Engineer: The binder covers a surface of dihydrofolate reductase made up of a helix, neighbouring loops and the ends of nearby strands.

The target sequence is: MKLIAAVDKNWAIGYKNQLLVSIPSDMKQFRQKTTGHIVVMGRKTLESFPGGLPLKNRRNIVLTSNRNYQVKDAVIVHSEEELKEELKKYDTDEIFVIGGESIYRMLEPLCDEAFITKIDHSYQADAHFPNLDADPSWVLKEESEENTCFDLEYVFARYERE

The starting minibinder, 71 residues long, is: GEAALEAEYNRLQAEADDVRRQIRATEARGDYGPRLRRLQREKAAIDVVNSPAYVALVGAINRSMHGLPDQ

A model of the two together, with the target as the first chain:
């Protein structure tokens, strides 16, 4: 499976259920990489989307313990075991884990590739991604040239598990 | 549409980058006088991240990803 996230200098991904920052080129890369594939997320991530709506042109799989939770055009699973059973239906190369923190931590051991946008800033945050630079099983394979969004510098990085 | 909004955002970003380049060149010449102060004020007036163009572009990409109509 594949991880996709944008992180700050401390591997932070969010604050109060919101992204730290919106970078247009990063949003377009996310759309380009995930369209036509399977996306896996927690309920809070789905609810952070505009109108609480699933991502169009993707199979949306949402984990929540609330057994009465329903969203049009999303597959709802209620436990880690149900989630893993649902994921067996798909080619693992087609599955993108898109957050939040608990979902990243739960599924990271099953992932072998990560697309990480690394933002050169430190934000106030309450949610983090596992630090792949501190994990010897993960190796940085590709890193883009430096990009800017106004004064905010960032790069696109690709990691592989070895 | 998204393409027009991206073009507006890109023009604003390029303007900010150009002013930044002029500041660096002025500093490299050791010119810390009125020209540098004018350029610094000009740069400060370019607020790309809080601009209507940035807000509109982010909104358009989000609407596209969730099947919502363009504004």
């Amino acid at each position: 499976m594949k991880l996709i996230a944008a992180v700050d200098k401390n591997w932070a991904i969010g604050y109060k259920n919101q992204l730290l920052v919106s970078i247009p080129s990063d949003m377009k890369q996310f759309r380009q990489k995930t369209t036509g594939h399977i996306v896996v997320m927690g309920r809070k991530t789905l609810e952070s989307f505009p109108g609480g709506l699933p991502l169009k042109n993707r199979r949306n799989i949402v984990l929540t313990s609330n057994r009465n939770y329903q969203v049009k055009d999303a597959v709802i699973v209620h436990s880690e075991e149900e989630l893993k059973e649902e994921l067996k239906k798909y080619d693992t190369d087609e599955i993108f884990v898109i957050g939040g923190e608990s979902i990243y931590r739960m599924l990271e051991p099953l992932c072998d590739e990560a697309f990480i946008t690394k933002i050169d800033h430190s934000y106030q945050a309450d949610a983090h991604f596992p630090n792949l630079d501190a994990d010897p099983s993960w190796v940085l394979k590709e890193e883009s040239e430096e990009n800017t969004c106004f004064d905010l510098e960032y790069v696109f990085a690709r990691y592989e598990r070895e | 549409g998204e393409a027009a909004l991206e073009a507006e955002y890109n023009r604003l970003q390029a303007e900010a980058d150009d002013v930044r380049r002029q500041i660096r060149a002025t500093e490299a010449r050791g010119d810390y006088g009125p020209r540098l102060r004018r350029l610094q004020r000009e740069k400060a007036a370019i607020d790309v991240v809080n601009s209507p163009a940035y807000v509109a572009l982010v909104g358009a990409i989000n609407r596209s990803m969730h099947g919502l109509p363009d504004q």

How do they meet?

Analyst: The binder's first helix forms salt bridges with target Lys28, Arg31 and Asp151. Its second lies across target Phe150, Pro24 and Met27 and reaches the loop around Leu55. All structures and binding changes here are a model's predictions, not measurements. Each trial alters the parent sequence, meaning the best design so far.

Engineer: Does replacing binder Ala16 with Phe weaken predicted binding?

Analyst: No, it is predicted to strengthen it. Alanine, on the first helix, has no steady target contact, whereas phenylalanine rests against target Phe150 and Asp151, probably covering surface a methyl group cannot reach. Phe16 joins the parent sequence.

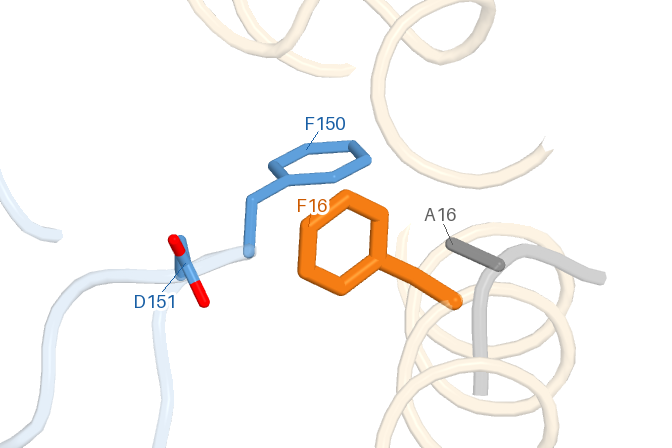
Ala16 to Phe beside target Phe150 and Asp151, with the old side chain gray, the new one orange and target residues blue. Dashes in these pictures mark polar contacts in a single prediction; a bond that most other predictions lack is treated as absent in the text.

Engineer: Categorise Glu2 to Tyr: affinity-enhancing, affinity-reducing or affinity-neutral.

Analyst: Affinity-reducing, by prediction. Binder Glu2 forms a salt bridge with target Arg31, while tyrosine only grazes Lys28 and Arg31. A neutral ring seems a poor substitute for an acid beside these basic residues, so Glu2 stays.

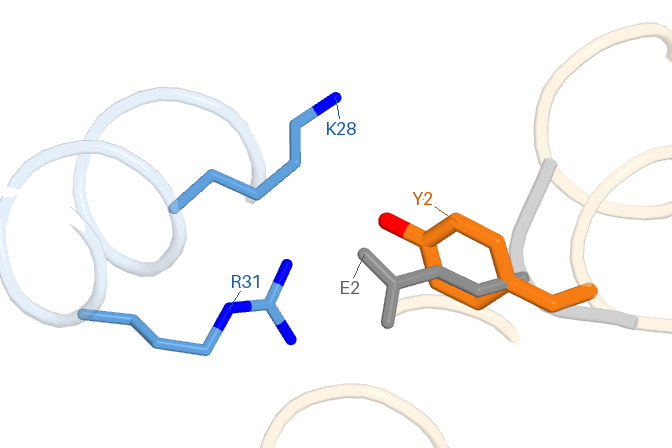
Glu2 to Tyr beside target Lys28 and Arg31.

Engineer: How would you classify the Leu12 to Ile variant's affinity for the target?

Analyst: Neutral in the model. Neither isomer makes steady target contact from this first-helix position, so moving the branch point probably matters little. The parent sequence stands.

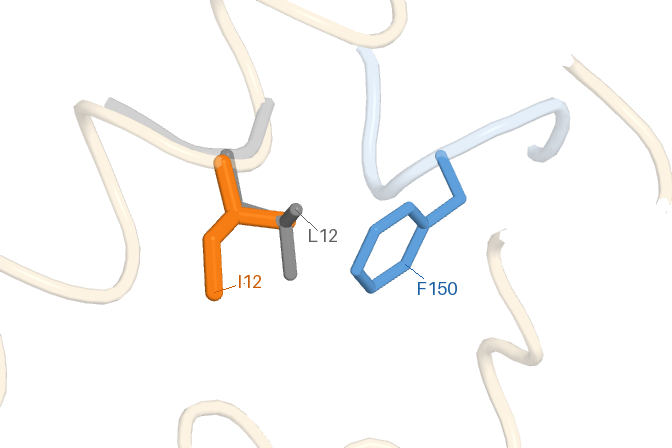
Leu12 to Ile, shown with target Phe150.

Engineer: Is Asp17 to Asn likely to make the binder stickier?

Analyst: No, predicted binding is about the same. Both side chains hydrogen-bond from the first helix to target Thr148, suggesting that this contact needs no charge. Asp17 remains.

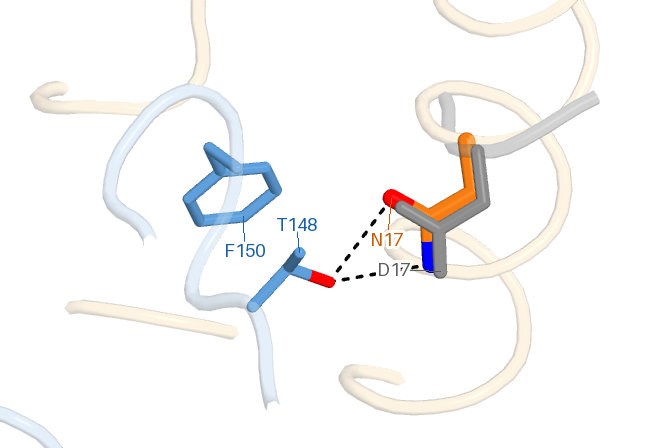
Asp17 to Asn near target Thr148 and Phe150.

Engineer: Would the binder bind better or worse after Ile61 to Lys?

Analyst: Far worse, the model predicts. Ile61, on the binder's second helix, nestles against target Pro24, Met27 and Lys28. The variant cannot be placed reliably, so its contacts are unknown, but burying a positive charge on this largely nonpolar patch is plausibly costly. Ile61 stays.

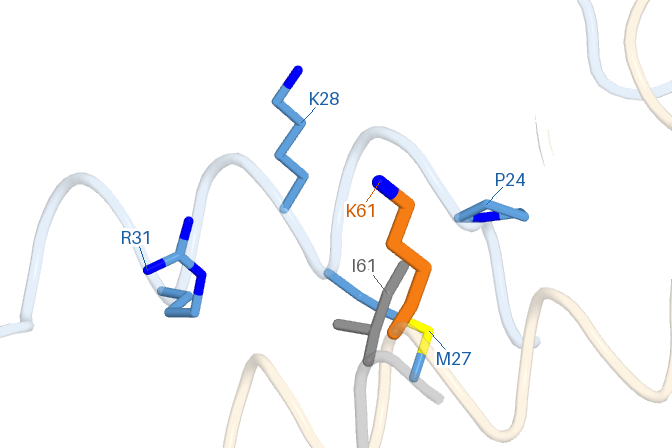
Ile61 to Lys with target Pro24, Met27, Lys28 and Arg31.

Engineer: Does combining Leu12 to Met, Val58 to Trp and Leu68 to Phe weaken binding?

Analyst: Yes, predicted binding falls sharply. Binder Met12 skims target Phe150, where leucine had no steady contact. On the second helix, Trp58 keeps valine's contacts with target Ser22 and Met27 and adds Ile23 and Pro24. In the binder's tail, Phe68 gives up leucine's packing on target Pro50 and Leu53 and merely brushes Lys56.

First-helix contacts also disappear, including binder Tyr9 against target Pro24. Extra bulk may shift the binder, but no replacement can be blamed alone. None is kept.

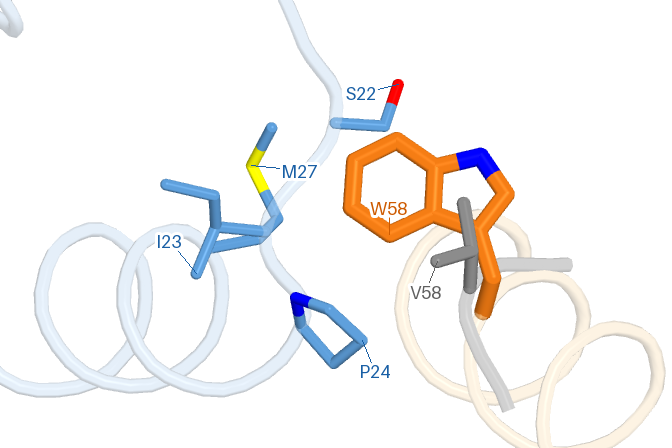
Val58 to Trp beside target Ser22, Ile23, Pro24 and Met27.

Engineer: Categorise Arg20 to Ser, Ile61 to Arg and His66 to Arg together: enhancing, reducing or neutral.

Analyst: Strongly affinity-reducing, as computed. In the parent sequence, Arg20 pairs with target Asp151 and Glu153, Ile61 sits on the target helix, and His66 lies against target Phe49, Pro50 and Leu55 while hydrogen-bonding to the backbone of Leu53 and Pro54. The variant has no dependable placement. Charge at position 61 may again hurt, though this trial cannot separate the causes. All are dropped.

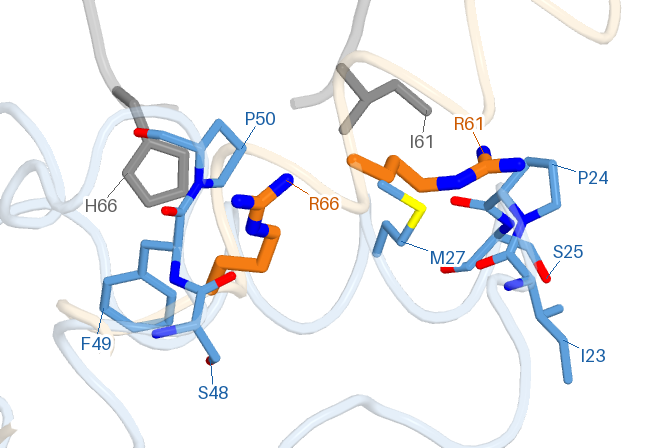
His66 to Arg and Ile61 to Arg, laid onto the parent's pose, near target Pro24, Met27, Phe49 and Pro50.

Engineer: Classify the Arg20 to Lys variant as enhancing, reducing or neutral for affinity.

Analyst: Predicted neutral. Lysine keeps the first helix's salt bridge to target Asp151 but loses Glu153, and binder Gln13 and Asp17 lose hydrogen bonds to target Thr148. The remaining charge pairing appears sufficient in this setting. Arg20 stays.

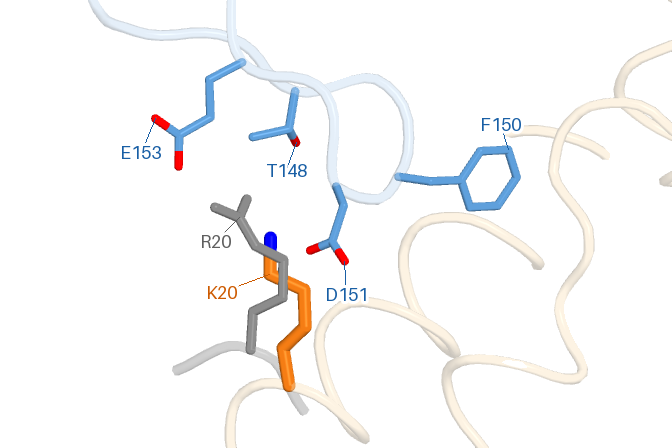
Arg20 to Lys near target Thr148, Asp151 and Glu153.

Engineer: Is Leu57 to Tyr likely to make the binder stickier?

Analyst: No, it is expected to be much the same. Both residues contact target Pro24 from the second helix. Tyrosine adds a hydrogen bond to target Lys28, but binder Glu6 loses its packing there and binder Tyr54 leaves Pro24. Gains and losses may cancel, and Leu57 remains.

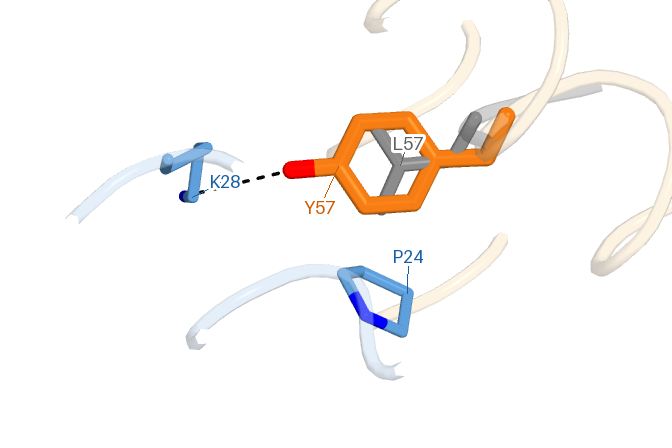
Leu57 to Tyr beside target Pro24 and Lys28.

Engineer: Would binding be better or worse after Thr26 to Val?

Analyst: Neither, it is predicted to be similar. This first-helix position lies away from the target, so exchanging a hydroxyl for a methyl alters no contact. The parent sequence is unchanged.

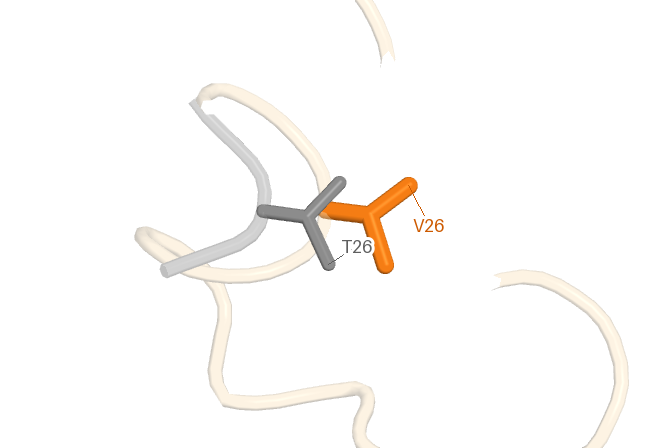
Thr26 to Val, with no target residue close enough to draw.

Engineer: Do Leu5 to His, Glu15 to Gln and Asn62 to Gln together weaken binding?

Analyst: No, they greatly strengthen it in the model. Binder positions 5 and 15, on the first helix, have no steady target contact before or after. On the second, the longer Gln62 keeps asparagine's contact with target Pro50 and also reaches Met27. Binder Asp47, Asn50 and Tyr54 now meet target Phe150, while binder Val48 leaves it.

The second helix may be better seated, but the credit belongs to the group. All three enter the parent sequence.

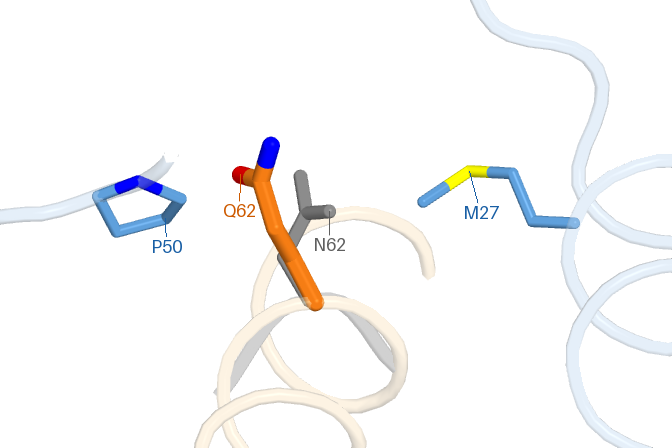
Asn62 to Gln beside target Met27 and Pro50.

Engineer: Which category fits Glu6 to Ser: affinity-enhancing, affinity-reducing or affinity-neutral?

Analyst: Affinity-reducing, by prediction. Glu6, on the binder's first helix, lies along target Lys28 and forms a salt bridge with it. Serine manages only a hydrogen bond, and the newly gained second-helix contacts with target Phe150 vanish. Length and charge probably both help, so Glu6 stays.

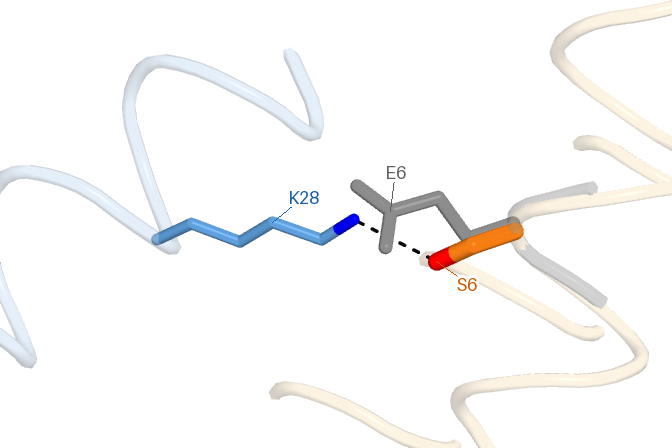
Glu6 to Ser beside target Lys28.

Engineer: Classify Arg20 to Lys again, now in the current parent sequence.

Analyst: This time it reduces predicted affinity. As before, lysine holds target Asp151 but loses Glu153, and hydrogen bonds to target Thr148 go. Binder Gln13 also leaves target Cys149, although binder Tyr9, Leu12 and Ile46 gain contact with target Phe150. The contacts do not clearly explain the different outcome, but tolerance evidently can depend on the surrounding sequence. Arg20 is retained.

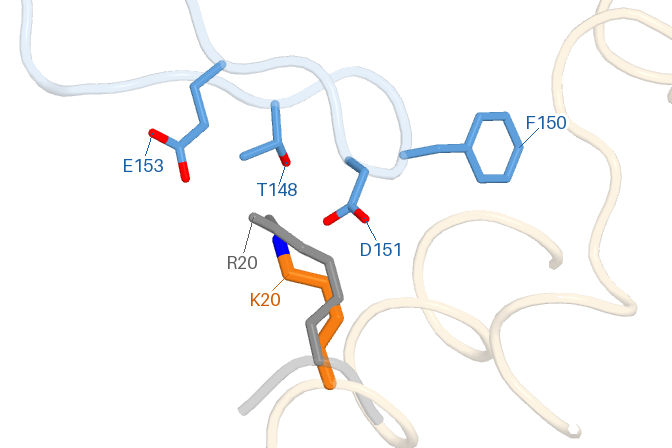
Arg20 to Lys with target Thr148, Phe150, Asp151 and Glu153.

Engineer: Is Asn50 to Leu likely to make the binder stickier?

Analyst: Yes, likely stickier, according to the model. Both side chains touch target Phe150 from the second helix, but leucine's hydrocarbon presumably suits the ring better than a polar amide does. Binder Tyr54 also gains packing against target Ser22. Leu50 is carried forward.

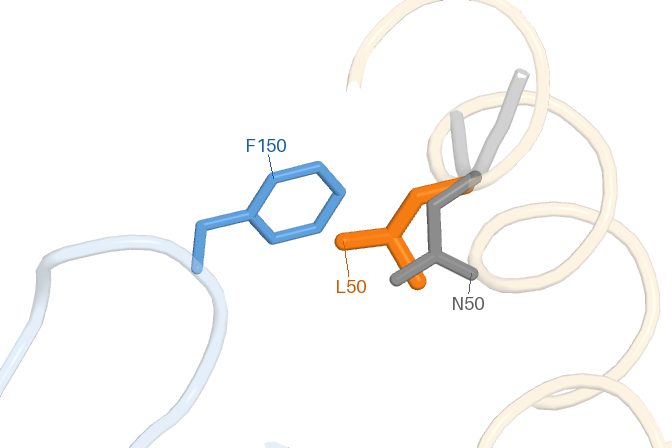
Asn50 to Leu beside target Phe150.

Engineer: Would the binder bind better or worse after Met65 to Glu?

Analyst: Neither, computed binding is similar. Near the second helix's end, glutamate preserves contact with target Arg31 and Leu55 and the backbone hydrogen bond to Lys56. It loses target Phe30 and replaces a backbone hydrogen bond to Arg58 with a salt bridge, while binder Ser64 releases Arg31. The new charge pair may offset the losses. Met65 stays.

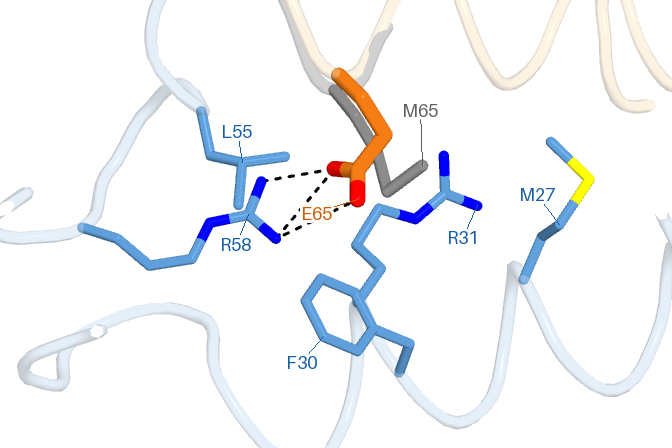
Met65 to Glu among target Phe30, Arg31, Leu55 and Arg58.

Engineer: Does Gln13 to Leu weaken binding?

Analyst: Yes, it is predicted to. Gln13, on the binder's first helix, rests on target Cys149 and hydrogen-bonds to the backbone of Phe150. Leucine's side chain cannot make that bond and only grazes this stretch, which probably explains the loss. Gln13 remains.

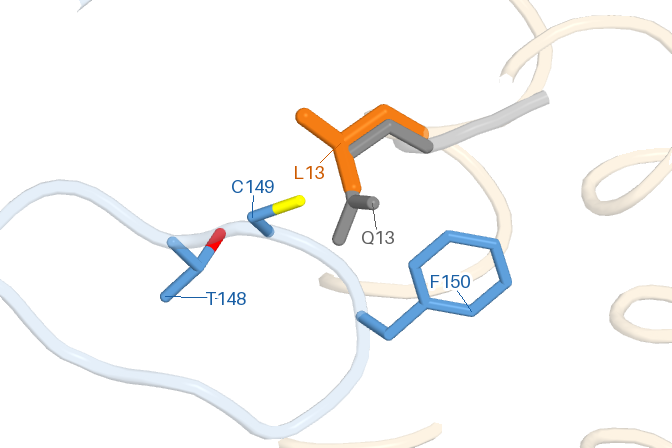
Gln13 to Leu near target Thr148, Cys149 and Phe150.

Engineer: Categorise the combination of Arg20 to Glu, Asp47 to Ile and Val58 to Phe.

Analyst: Affinity-reducing in the model. Binder Glu20 loses arginine's salt bridges to target Asp151 and Glu153, and Ile47 scarcely reaches target Phe150, where aspartate packed. Binder Phe58 keeps target Ser22 and Met27 but loses Pro24, and binder Lys43 no longer pairs with Asp151. Repulsion between acids is plausible, though no cause is isolated. The parent sequence stands.

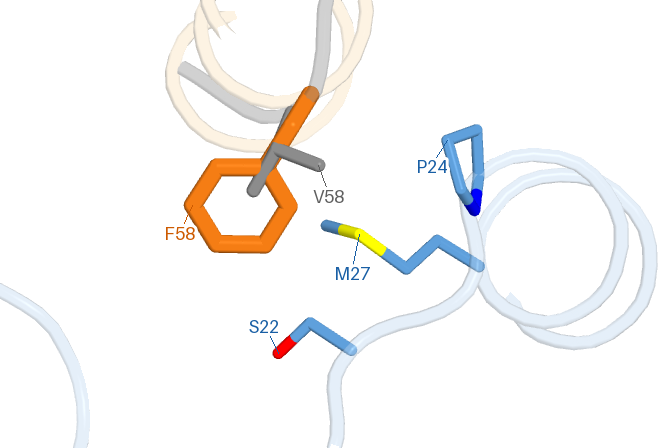
Val58 to Phe beside target Ser22, Pro24 and Met27.

Engineer: Classify the Phe16 to Tyr variant as affinity-enhancing, affinity-reducing or neutral.

Analyst: Neutral, by prediction. Either ring lies against target Phe150 and Asp151. Tyrosine adds a hydrogen bond to Asp151, perhaps worth no more than the bonds to water it replaces. Phe16 stays.

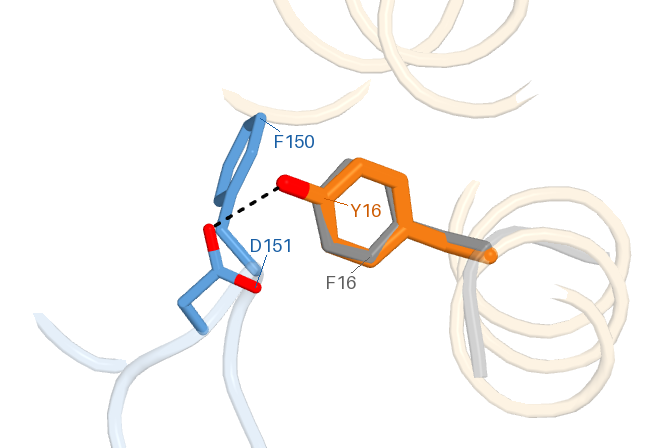
Phe16 to Tyr beside target Phe150 and Asp151.

Engineer: Which design comes out best overall?

Analyst: The one carrying Leu5 to His, Glu15 to Gln, Ala16 to Phe, Asn50 to Leu and Asn62 to Gln. It is predicted to bind far better than the start, with a confidently modelled interface.

Its sequence is: GEAAHEAEYNRLQAQFDDVRRQIRATEARGDYGPRLRRLQREKAAIDVVLSPAYVALVGAIQRSMHGLPDQ

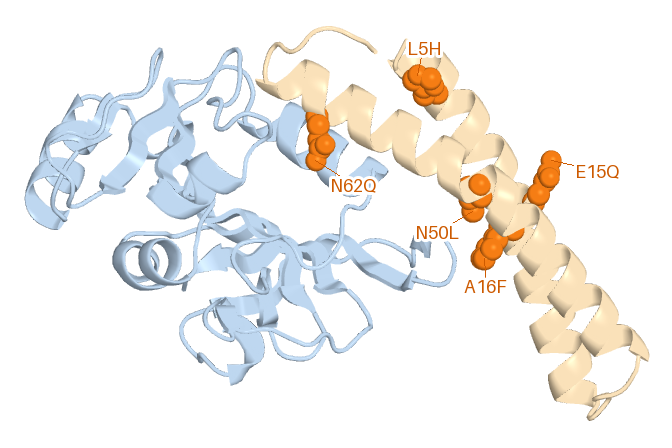
The final complex, with the target pale blue, the binder pale orange and side chains that differ from the start as orange spheres.

Engineer: What does this target want from a binder?

Analyst: The predictions favor nonpolar cover for target Phe150, with an aromatic ring at binder position 16 and leucine at 50. Against target Pro24 and Met27, they favor the binder's compact, nonpolar Val58 and Ile61. Binder Gln62 spans target Met27 and Pro50, though its support comes only from a combined trial. Binder Met65 and His66 hold the loop around target Leu55, with glutamate tolerated at 65.

Around that packing, they favor matched polar groups: acids at binder positions 2 and 6 for target Arg31 and Lys28, glutamine at 13 for the backbone of target Phe150, and arginine at 20 for target Asp151 and Glu153.

They argue against removing those partners or placing a positive charge at 61. Large rings at 58 are also suspect, although they appear only alongside other replacements. An added hydrogen bond, as with tyrosine at 16 or 57, need not improve predicted binding.